Interviewer: How does a small helical protein grip a surface of β-strands and loops where short greasy side chains are mixed with hydroxyls, amides and a charge? That is the problem posed by this site on the major tail protein of phage TP901-1.

The target reads: MAIFVATDYSVSINGSTALASYLTQVELKASANDITTTSFGSTWVTRVAGLKEGSLTLNFNQDYAASTVDATLFPLLGTQATVVLKPTSTATGANNPAYTAICLVTDYTPISGQIGDLATFSLTWPTSGVVSRATA

The starting minibinder reads: SIRMQLESVARQLNKQKPKGKVSESTADDMEEVLDIMERRGIAPQQVKILKRQLKKLKKGKLNKLEIEDTYHMIAHLAQ

This is the structural model for those sequences.
């Protein structure tokens, strides 16, 4: 058993980890749809597997300085970004798998927050195509 | 095929990433497959990103973990 406290997720966006220090939450969700196949005479639902889907949710502390959060994310809107996610910032291995996906950059909230609070925002991007898992 | 070329580049990167540097022949192979993909309009946004990575790689500006990230990006395209 190798449980751990999440303090050092590795997040690469288009080959860069420069934004990782601004993240407060990372979630890669993978799910499979189902297709109902229930027929006449059945009193119980039957199903077969449908397509798989993924989504990436990131929470950021905002930074408007050059080459940081806003300057990087705003131009990506409407494009595809390739992300590589690992539980830790060390090399890929059996206990530190890398998940790779192409995400559609479908939303970004450049201005969010209350007066007197730290400026933060959340985004959620759907994946397009496979979500790869690698241990080497 | 493009898939076979991407797989070959990925295998070369995987072997070289622990060394923290990538051979000139691997960089040339990566450039060749990316050029083919660009000409045929295949995965144009990913090709643009990877050409940027290739430029840094040729200048010796990627560390071990950035080479690993590049490997994962190439391997993903090969699927």
């Amino acid at each position: 058993m190798a449980i751990f406290v999440a303090t050092d997720y590795s997040v690469s966006i288009n080959g860069s980890t420069a934004l990782a220090s601004y993240l407060t939450q990372v979630e890669l969700k993978a799910s499979a749809n189902d297709i109902t196949t229930t027929s006449f005479g059945s009193t119980w639902v039957t199903r077969v597997a449908g397509l798989k889907e993924g989504s990436l949710t990131l929470n950021f502390n905002q930074d408007y300085a050059a080459s940081t959060v806003d300057a990087t994310l705003f131009p990506l809107l409407g494009t595809q970004a390739t992300v590589v996610l690992k539980p830790t910032s060390t090399a890929t291995g059996a206990n530190n798998p890398a998940y790779t996906a192409i995400c559609l950059v479908t939303d970004y909230t450049p201005i969010s927050g209350q007066i007197g609070d730290l400026a933060t925002f959340s985004l959620t991007w759907p994946t397009s195509g496979v979500v790869s898992r690698a241990t080497a | 095929s493009i898939r076979m070329q991407l797989e070959s580049v990925a295998r070369q990167l995987n072997k070289q990433k622990p060394k923290g540097k990538v051979s000139e022949s691997t960089a040339d192979d990566m450039e060749e497959v990316l050029d083919i993909m660009e000409r045929r309009g295949i995965a144009p946004q990913q090709v643009k990103i990877l050409k940027r990575q290739l430029k840094k790689l040729k200048k010796g500006k990627l560390n071990k973990l950035e080479i690993e990230d590049t490997y994962h990006m190439i391997a993903h395209l090969a699927q």

Designer: It has to cover the greasy patches while finding partners for any polar groups it buries. All structures here are models, so every effect on binding is a prediction, not a measurement. The binder presents mainly its third and fourth helices. Each step makes several swaps in the binder and is compared with the parent, the best design so far.

Interviewer: The first step takes Gln45 to Lys, Glu68 to Val, Tyr71 to Val and His76 to Leu. What happens?

Designer: It is predicted to destabilize the complex severely. No reliable pose emerges, so only the old contacts can guide us. All four original side chains make hydrogen bonds, and Glu68 also forms a salt bridge with target Lys86. Valine and leucine side chains can do neither.

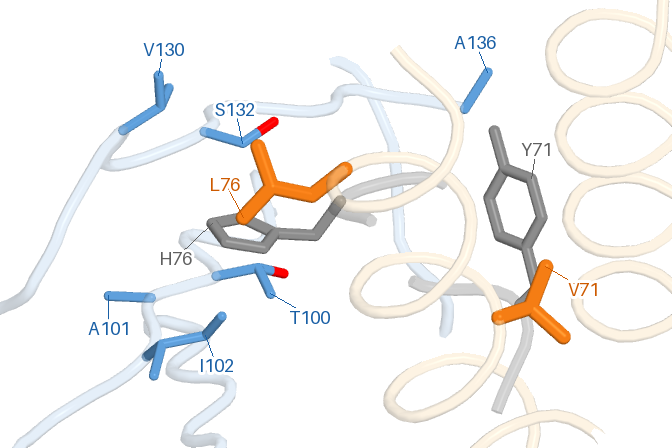
His76 to Leu and Tyr71 to Val near target Thr100, Ile102, Val130 and Ala136, with old side chains gray, new ones orange and target residues blue. Dashes in these pictures mark polar contacts in a single prediction; a bond that most other predictions lack is treated as absent in the text.

Interviewer: What about Arg3 to Trp, Asn14 to Asp, Gln45 to Arg and His72 to Tyr?

Designer: That set is computed to be strongly unfavorable, with the docking left uncertain. Binder Arg3 and Asn14 have little or no target contact. His72, however, lies against target Val84 and Ala98 and hydrogen-bonds to Thr92, while Gln45 bonds to the target's Gln80 backbone. Disturbing either could matter.

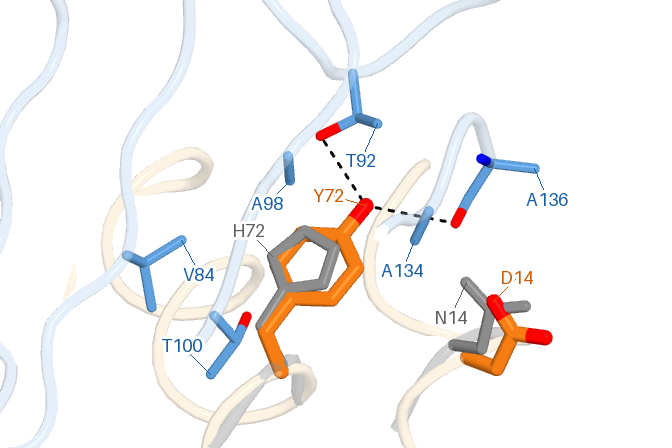
His72 to Tyr and binder Asn14 to Asp, with target Val84, Thr92, Ala98 and Ala136.

Interviewer: And Gln46 to His, Gln53 to Asn, Glu68 to Ser and Asp69 to Glu?

Designer: Predicted stability falls sharply, and the binder finds no convincing placement. These swaps stay polar, but hydrogen bonds depend on reach. Serine is uncharged and probably too short to replace Glu68 at target Lys86 and Thr92, and the bonds from Gln46 to target Gln80 and Asp69 to target Ser12 may also suffer.

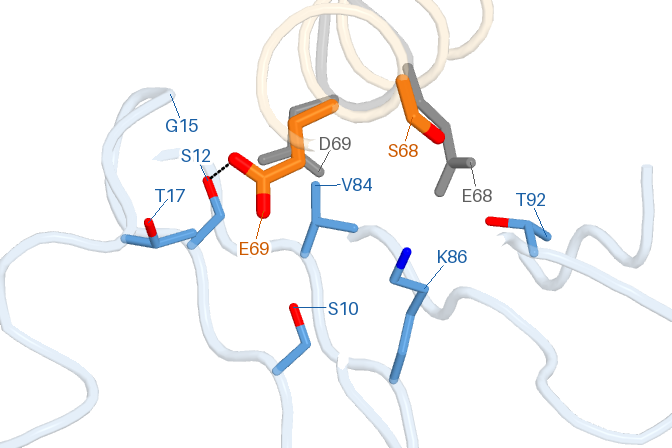
Asp69 to Glu and Glu68 to Ser, with target Ser12, Lys86 and Thr92.

Interviewer: How do Gln45 to Asn, Leu65 to Trp and His72 to Leu fare?

Designer: They are computed to be unfavorable. Leu72 still meets target Val84 and Ala98 but gives up the hydrogen bond to Thr92. The shorter Asn45 loses the bond to the target's Gln80 backbone. Trp65 spreads from target Ala91 onto Thr90, apparently without compensating, though no single swap can be blamed.

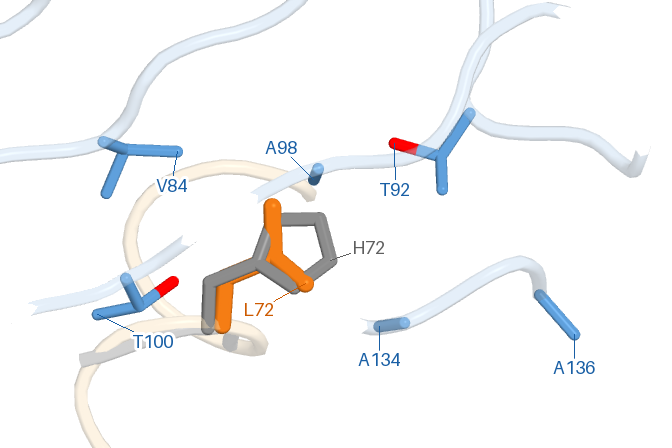
His72 to Leu, with target Val84, Thr92 and Ala98.

Interviewer: Take Leu65 to Glu, His72 to Tyr and Met73 to Trp.

Designer: A large destabilization is predicted, without a trustworthy pose. Leu65 rests on target Ala91, whose methyl group offers nothing to a charge. Met73 lies against target Asn14 and Thr82, where a rigid indole may fit less easily than a flexible chain.

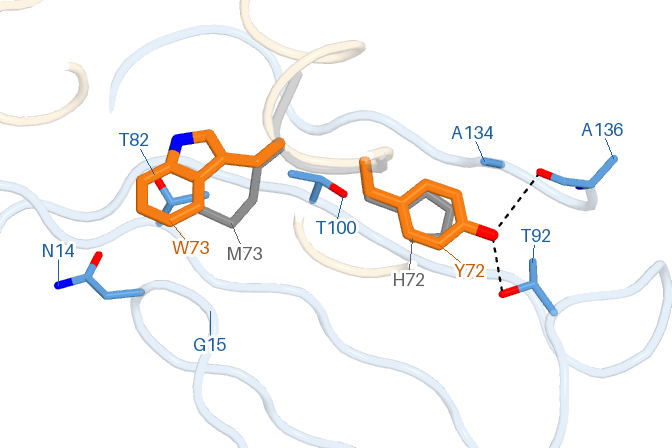
His72 to Tyr and Met73 to Trp, with target Asn14, Thr82, Thr92 and Thr100.

Interviewer: What follows from Ile49 to Gln, Glu68 to Arg and Gln79 to Glu?

Designer: The combination is computed to be highly unfavorable and yields no dependable arrangement. Arg68 would put a positive charge beside target Lys86, plausibly turning attraction into repulsion. The other swaps alter the residues touching target Asn14 and Ser132.

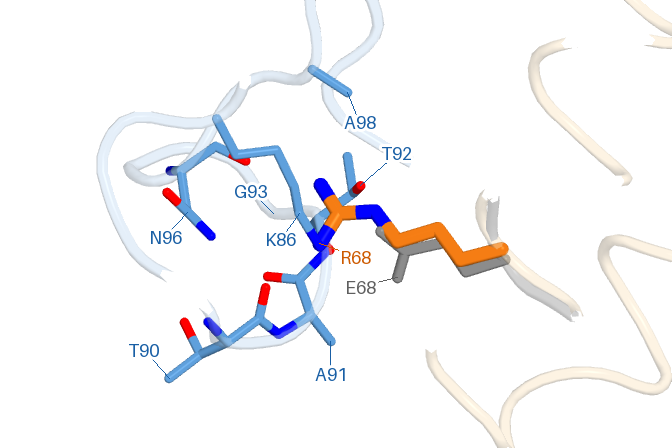
Glu68 to Arg, laid onto the parent's pose, with target Lys86, Ala91 and Thr92.

Interviewer: Suppose we change Gln45 to Met, Glu68 to Ala and Asp69 to Asn.

Designer: That is predicted to destabilize the complex greatly, leaving its geometry unresolved. Methionine cannot reproduce glutamine's hydrogen bond to the target's Gln80 backbone. The other swaps strip neighboring negative charges from the fourth helix, including the partner of target Lys86.

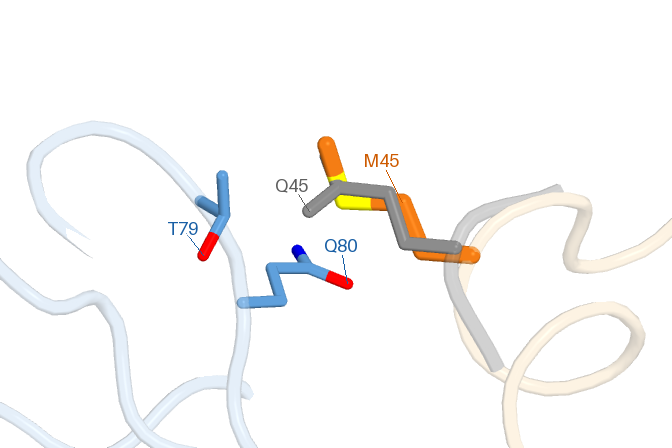
Gln45 to Met, with target Thr79 and Gln80.

Interviewer: How about Gln46 to Glu, Ile49 to Phe, Glu68 to Asp and Asp69 to Asn?

Designer: These too are computed to be very unfavorable, with no settled pose. Asp68 keeps the charge but is one carbon shorter, so it may not reach both Lys86 and Thr92 on the target. Crowding of target Asn14 by Phe49 is another possibility.

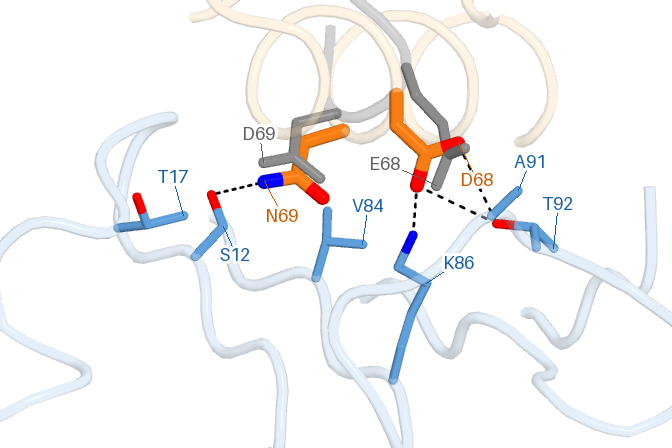
Glu68 to Asp and Asp69 to Asn, with target Ser12, Lys86 and Thr92.

Interviewer: And binder Asn14 to Trp, Gln46 to Tyr and Met73 to Tyr?

Designer: The complex is predicted to be far less stable, and its pose is unclear. Rings replace flexible side chains at position 46, beside target Gln80 and Ile102, and at 73, beside target Asn14 and Thr82. They may be too bulky there.

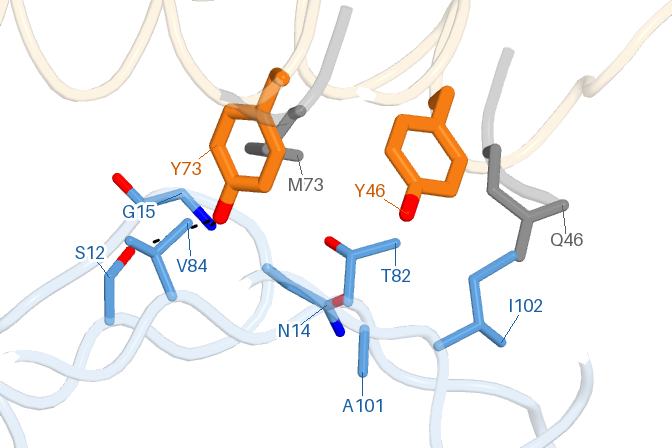
Met73 to Tyr and Gln46 to Tyr, with target Asn14, Thr82 and Ile102.

Interviewer: Consider Gln46 to Tyr, Glu68 to Met, His72 to Phe and Met73 to Asp.

Designer: The computed effect is heavily unfavorable, again without a credible docking. Neither Met68 nor Phe72 can offer the original side-chain hydrogen bonds to target Thr92. Asp73 would also bring a charge into a packed spot, where shedding water is likely to be costly.

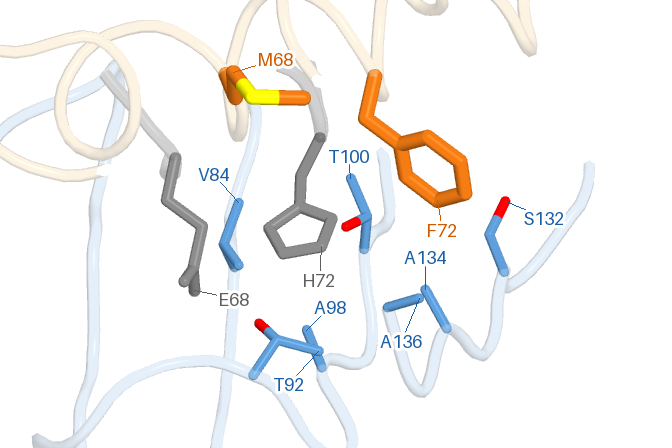
His72 to Phe and Glu68 to Met, laid onto the parent's pose, with target Val84, Thr92 and Ala98.

Interviewer: What do Lys17 to Tyr, Gln46 to Arg, Leu65 to Val and Glu68 to Leu do?

Designer: They are predicted to destabilize the complex markedly. Leu68 touches target Ala91 but loses the links to Lys86 and Thr92. Arg46 stays against target Ile102 without the bond to Gln80, and Val65 and Tyr17 only graze the target. Some new packing appears elsewhere, but it seems a poor substitute for the polar contacts.

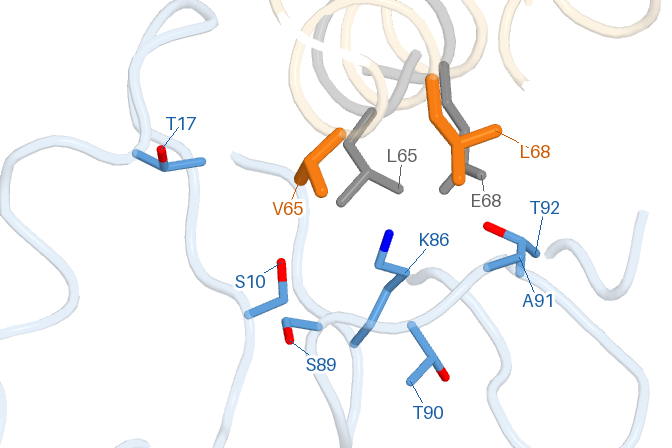
Glu68 to Leu and Leu65 to Val, with target Lys86, Ala91 and Thr92.

Interviewer: Now Thr26 to Val, Ala43 to Asn, Ile67 to Ala and Thr70 to Ile?

Designer: This step is computed to be favorable and becomes the parent. None of the old residues touches the target steadily, and of the new ones, Asn43 just brushes target Ile102 and Ile70 target Gly15. The changes appear elsewhere: Gln46 gains a hydrogen bond to target Thr82 and Gln53 to the target's Gly15 backbone, while Gln45 lets go. Perhaps the third helix seats differently, but the contacts don't reveal which swap is responsible.

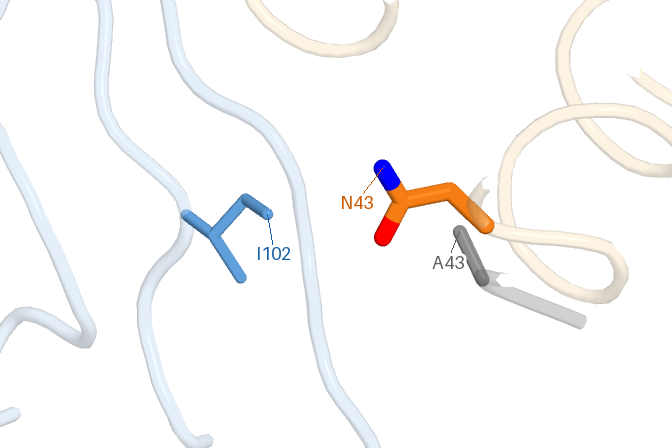
Ala43 to Asn, with target Ile102.

Interviewer: From that parent, what about Ile49 to Val, His72 to Tyr, Met73 to Ala and His76 to Ala?

Designer: Destabilization is predicted. Tyr72 covers more surface and adds a bond to the target's Ala136 backbone, and Val49 keeps its contact. But Met73 now spans target Ser12, Asn14, Gly15 and Thr82 through Val84, whereas alanine reaches only Thr82. Ala76 loses the bond to target Ser132 and most of its packing. Those losses probably outweigh the gain.

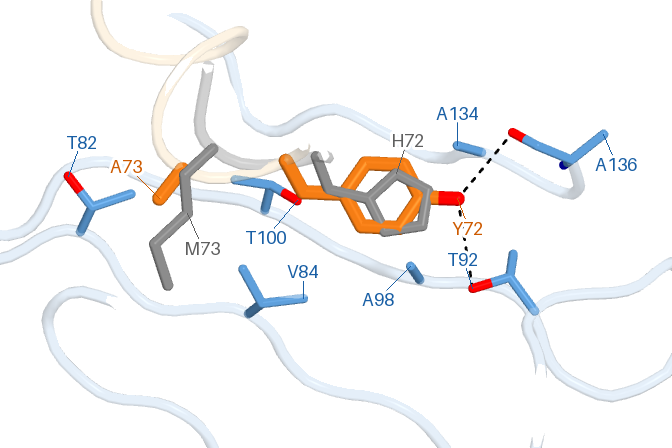
His72 to Tyr and Met73 to Ala, with target Thr82, Val84, Thr92 and Ala136.

Interviewer: And Ala27 to Val, Lys64 to Tyr and His72 to Leu?

Designer: They are predicted to stabilize the complex, so all three carry forward. Leu72 keeps only the contact with target Val84, dropping Ala98 and the Thr92 bond. Tyr64 skims target Ala91, binder Lys17 settles against it, and Val27 makes no steady contact. Leucine may suit the greasy Val84, but it also appeared in an unfavorable step, so the gain belongs to the combination.

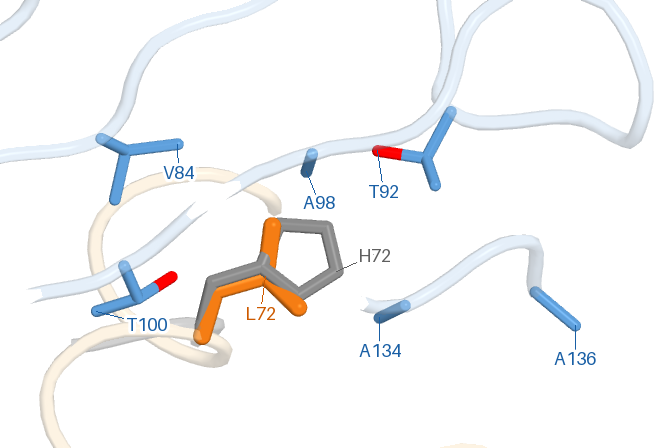
His72 to Leu, with target Val84, Thr92 and Ala98.

Interviewer: What comes of Gln46 to Lys, Ile49 to Thr and Leu72 to Arg?

Designer: The result is computed to be unfavorable. Arg72 bonds to target Thr92 and the Ala136 backbone, and Thr49 still touches target Asn14. Lys46 trades bonds to target Asn14 and Thr82 for one to Gln80. An amide both donates and accepts hydrogen bonds, while lysine only donates, which may explain part of the loss.

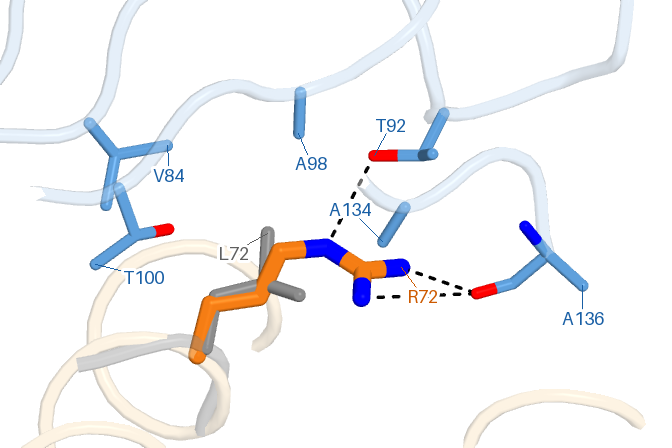
Leu72 to Arg, with target Val84, Thr92 and Ala136.

Interviewer: Take Gln46 to Leu, Leu50 to Asp, Glu68 to Pro and Leu77 to Phe.

Designer: They are predicted to destabilize the complex drastically, and no pose is reliable. Leu46 cannot make glutamine's hydrogen bonds, and Pro68 removes the salt bridge and may kink the fourth helix. Asp50 adds charge near target Asn14, while Phe77 adds bulk against target Ile102.

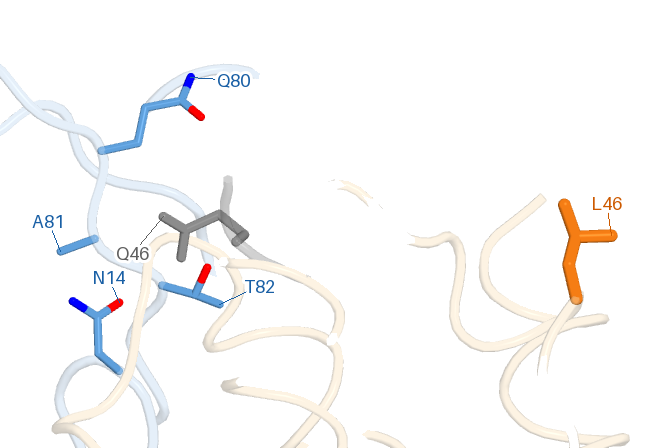
Gln46 to Leu, laid onto the parent's pose, with target Asn14, Gln80 and Thr82.

Interviewer: How do Glu68 to Tyr, Ile70 to Thr and His76 to Gln compare?

Designer: That trio is computed to be unfavorable. Gln76 keeps the bond to target Ser132 and adds one to the Val130 backbone, though it covers less surface. Thr70 grazes target Gly15 as isoleucine does. Tyr68 merely leans on target Thr92, so its lost salt bridge and hydrogen bonds are a likely cost.

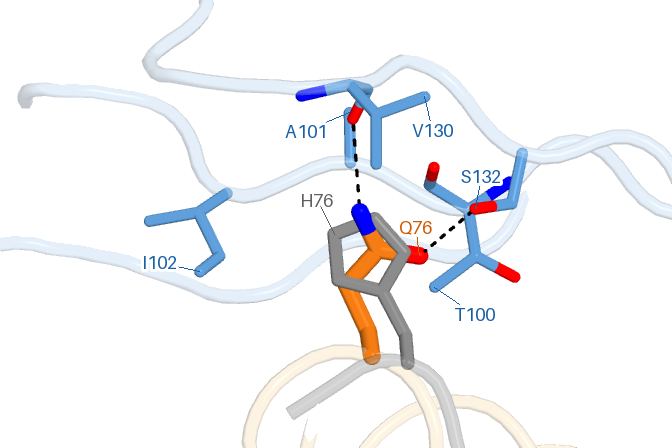
His76 to Gln, with target Thr100, Ile102, Val130 and Ser132.

Interviewer: And Ile49 to Val, Arg52 to Lys, Met73 to Gln and His76 to Ala?

Designer: A major destabilization is predicted. Gln73 retains only target Thr82, Ala76 only target Thr100, and Val49 leaves target Asn14. Position 52 has no steady contact either way. Gln46 and Gln53 also lose bonds to target Thr82 and Gly15, suggesting that central packing supports the polar contacts nearby.

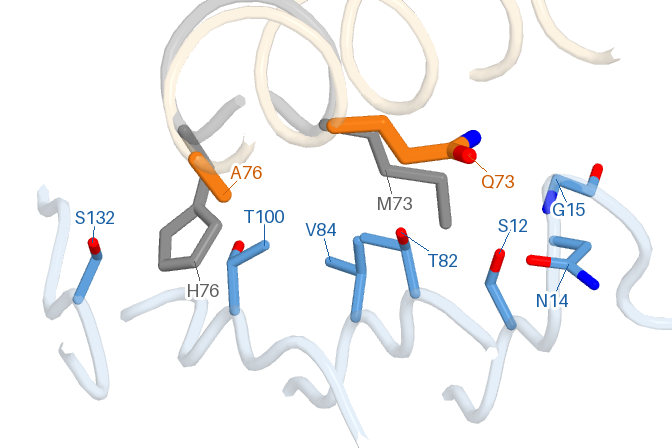
Met73 to Gln and His76 to Ala, with target Asn14, Thr82, Val84, Thr100 and Ser132.

Interviewer: What about Gln53 to Leu, Leu65 to Tyr and Asp69 to Glu?

Designer: They are computed to be strongly unfavorable. Leu53 cannot bond to the backbone of target Asn14 and Gly15, and Tyr65 keeps target Thr90 but loses Ala91. Glu69 bonds to target Ser12 but gives up the salt bridge that Asp69 makes with Lys86 in this parent. Gln45 regains contact with target Gln80, apparently to little benefit.

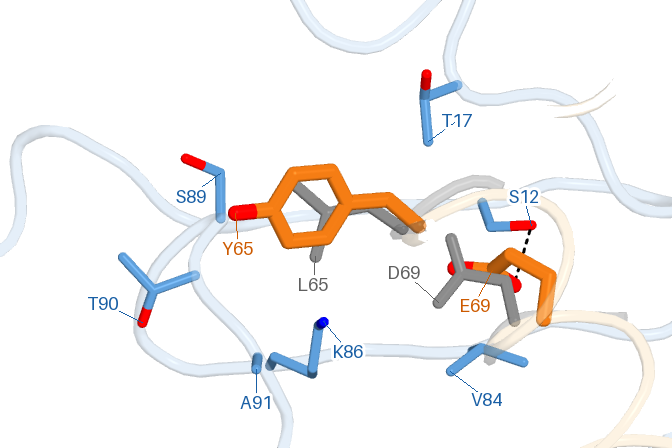
Asp69 to Glu and Leu65 to Tyr, with target Ser12, Val84, Lys86, Thr90 and Ala91.

Interviewer: Which design comes out best overall?

Designer: The one carrying Thr26 to Val, Ala27 to Val, Ala43 to Asn, Lys64 to Tyr, Ile67 to Ala, Thr70 to Ile and His72 to Leu. It is predicted to form a much more stable complex than the start, with a confidently modeled interface.

Its sequence is: SIRMQLESVARQLNKQKPKGKVSESVVDDMEEVLDIMERRGINPQQVKILKRQLKKLKKGKLNYLEAEDIYLMIAHLAQ

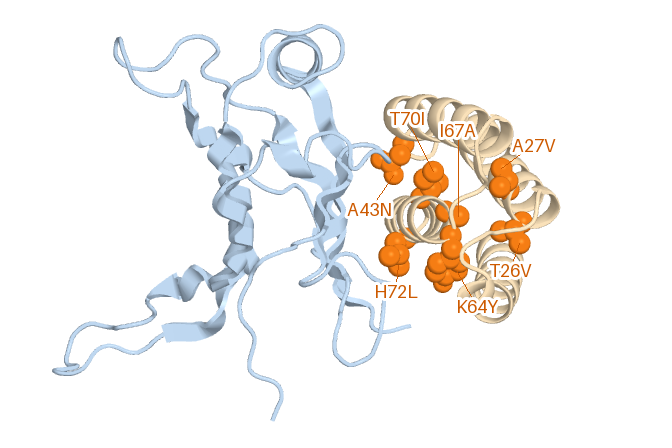
The whole final complex, with the target pale blue, the binder pale orange and side chains that differ from the start as orange spheres.

Interviewer: So what does this target want from a binder?

Designer: The predictions favor a packed center held by polar side chains of the right length, though no swap is tested alone. On the fourth helix, they favor Glu68 and Asp69 facing target Lys86, with Glu68 also bonding to Thr92. Flexible Met73 covers the target's Asn14 loop and Thr82 strand, and His76 lies across target Thr100, Ile102 and Val130 while bonding to Ser132. Leucines at 65, 72 and 77 meet target Ala91, Val84 and Ile102.

On the third helix, they favor glutamines at 46 and 53 for hydrogen bonds to target Thr82, Asn14 and Gly15, with Ile49 packed between them. They weigh against neutralizing or resizing the acidic pair, replacing Met73 with something small, polar or aromatic, and shrinking His76. Extra hydrogen bonds at 72 do not make up for losses elsewhere. The predicted gains come from steps that preserve the anchors and mostly change residues at or beyond the edge of the interface.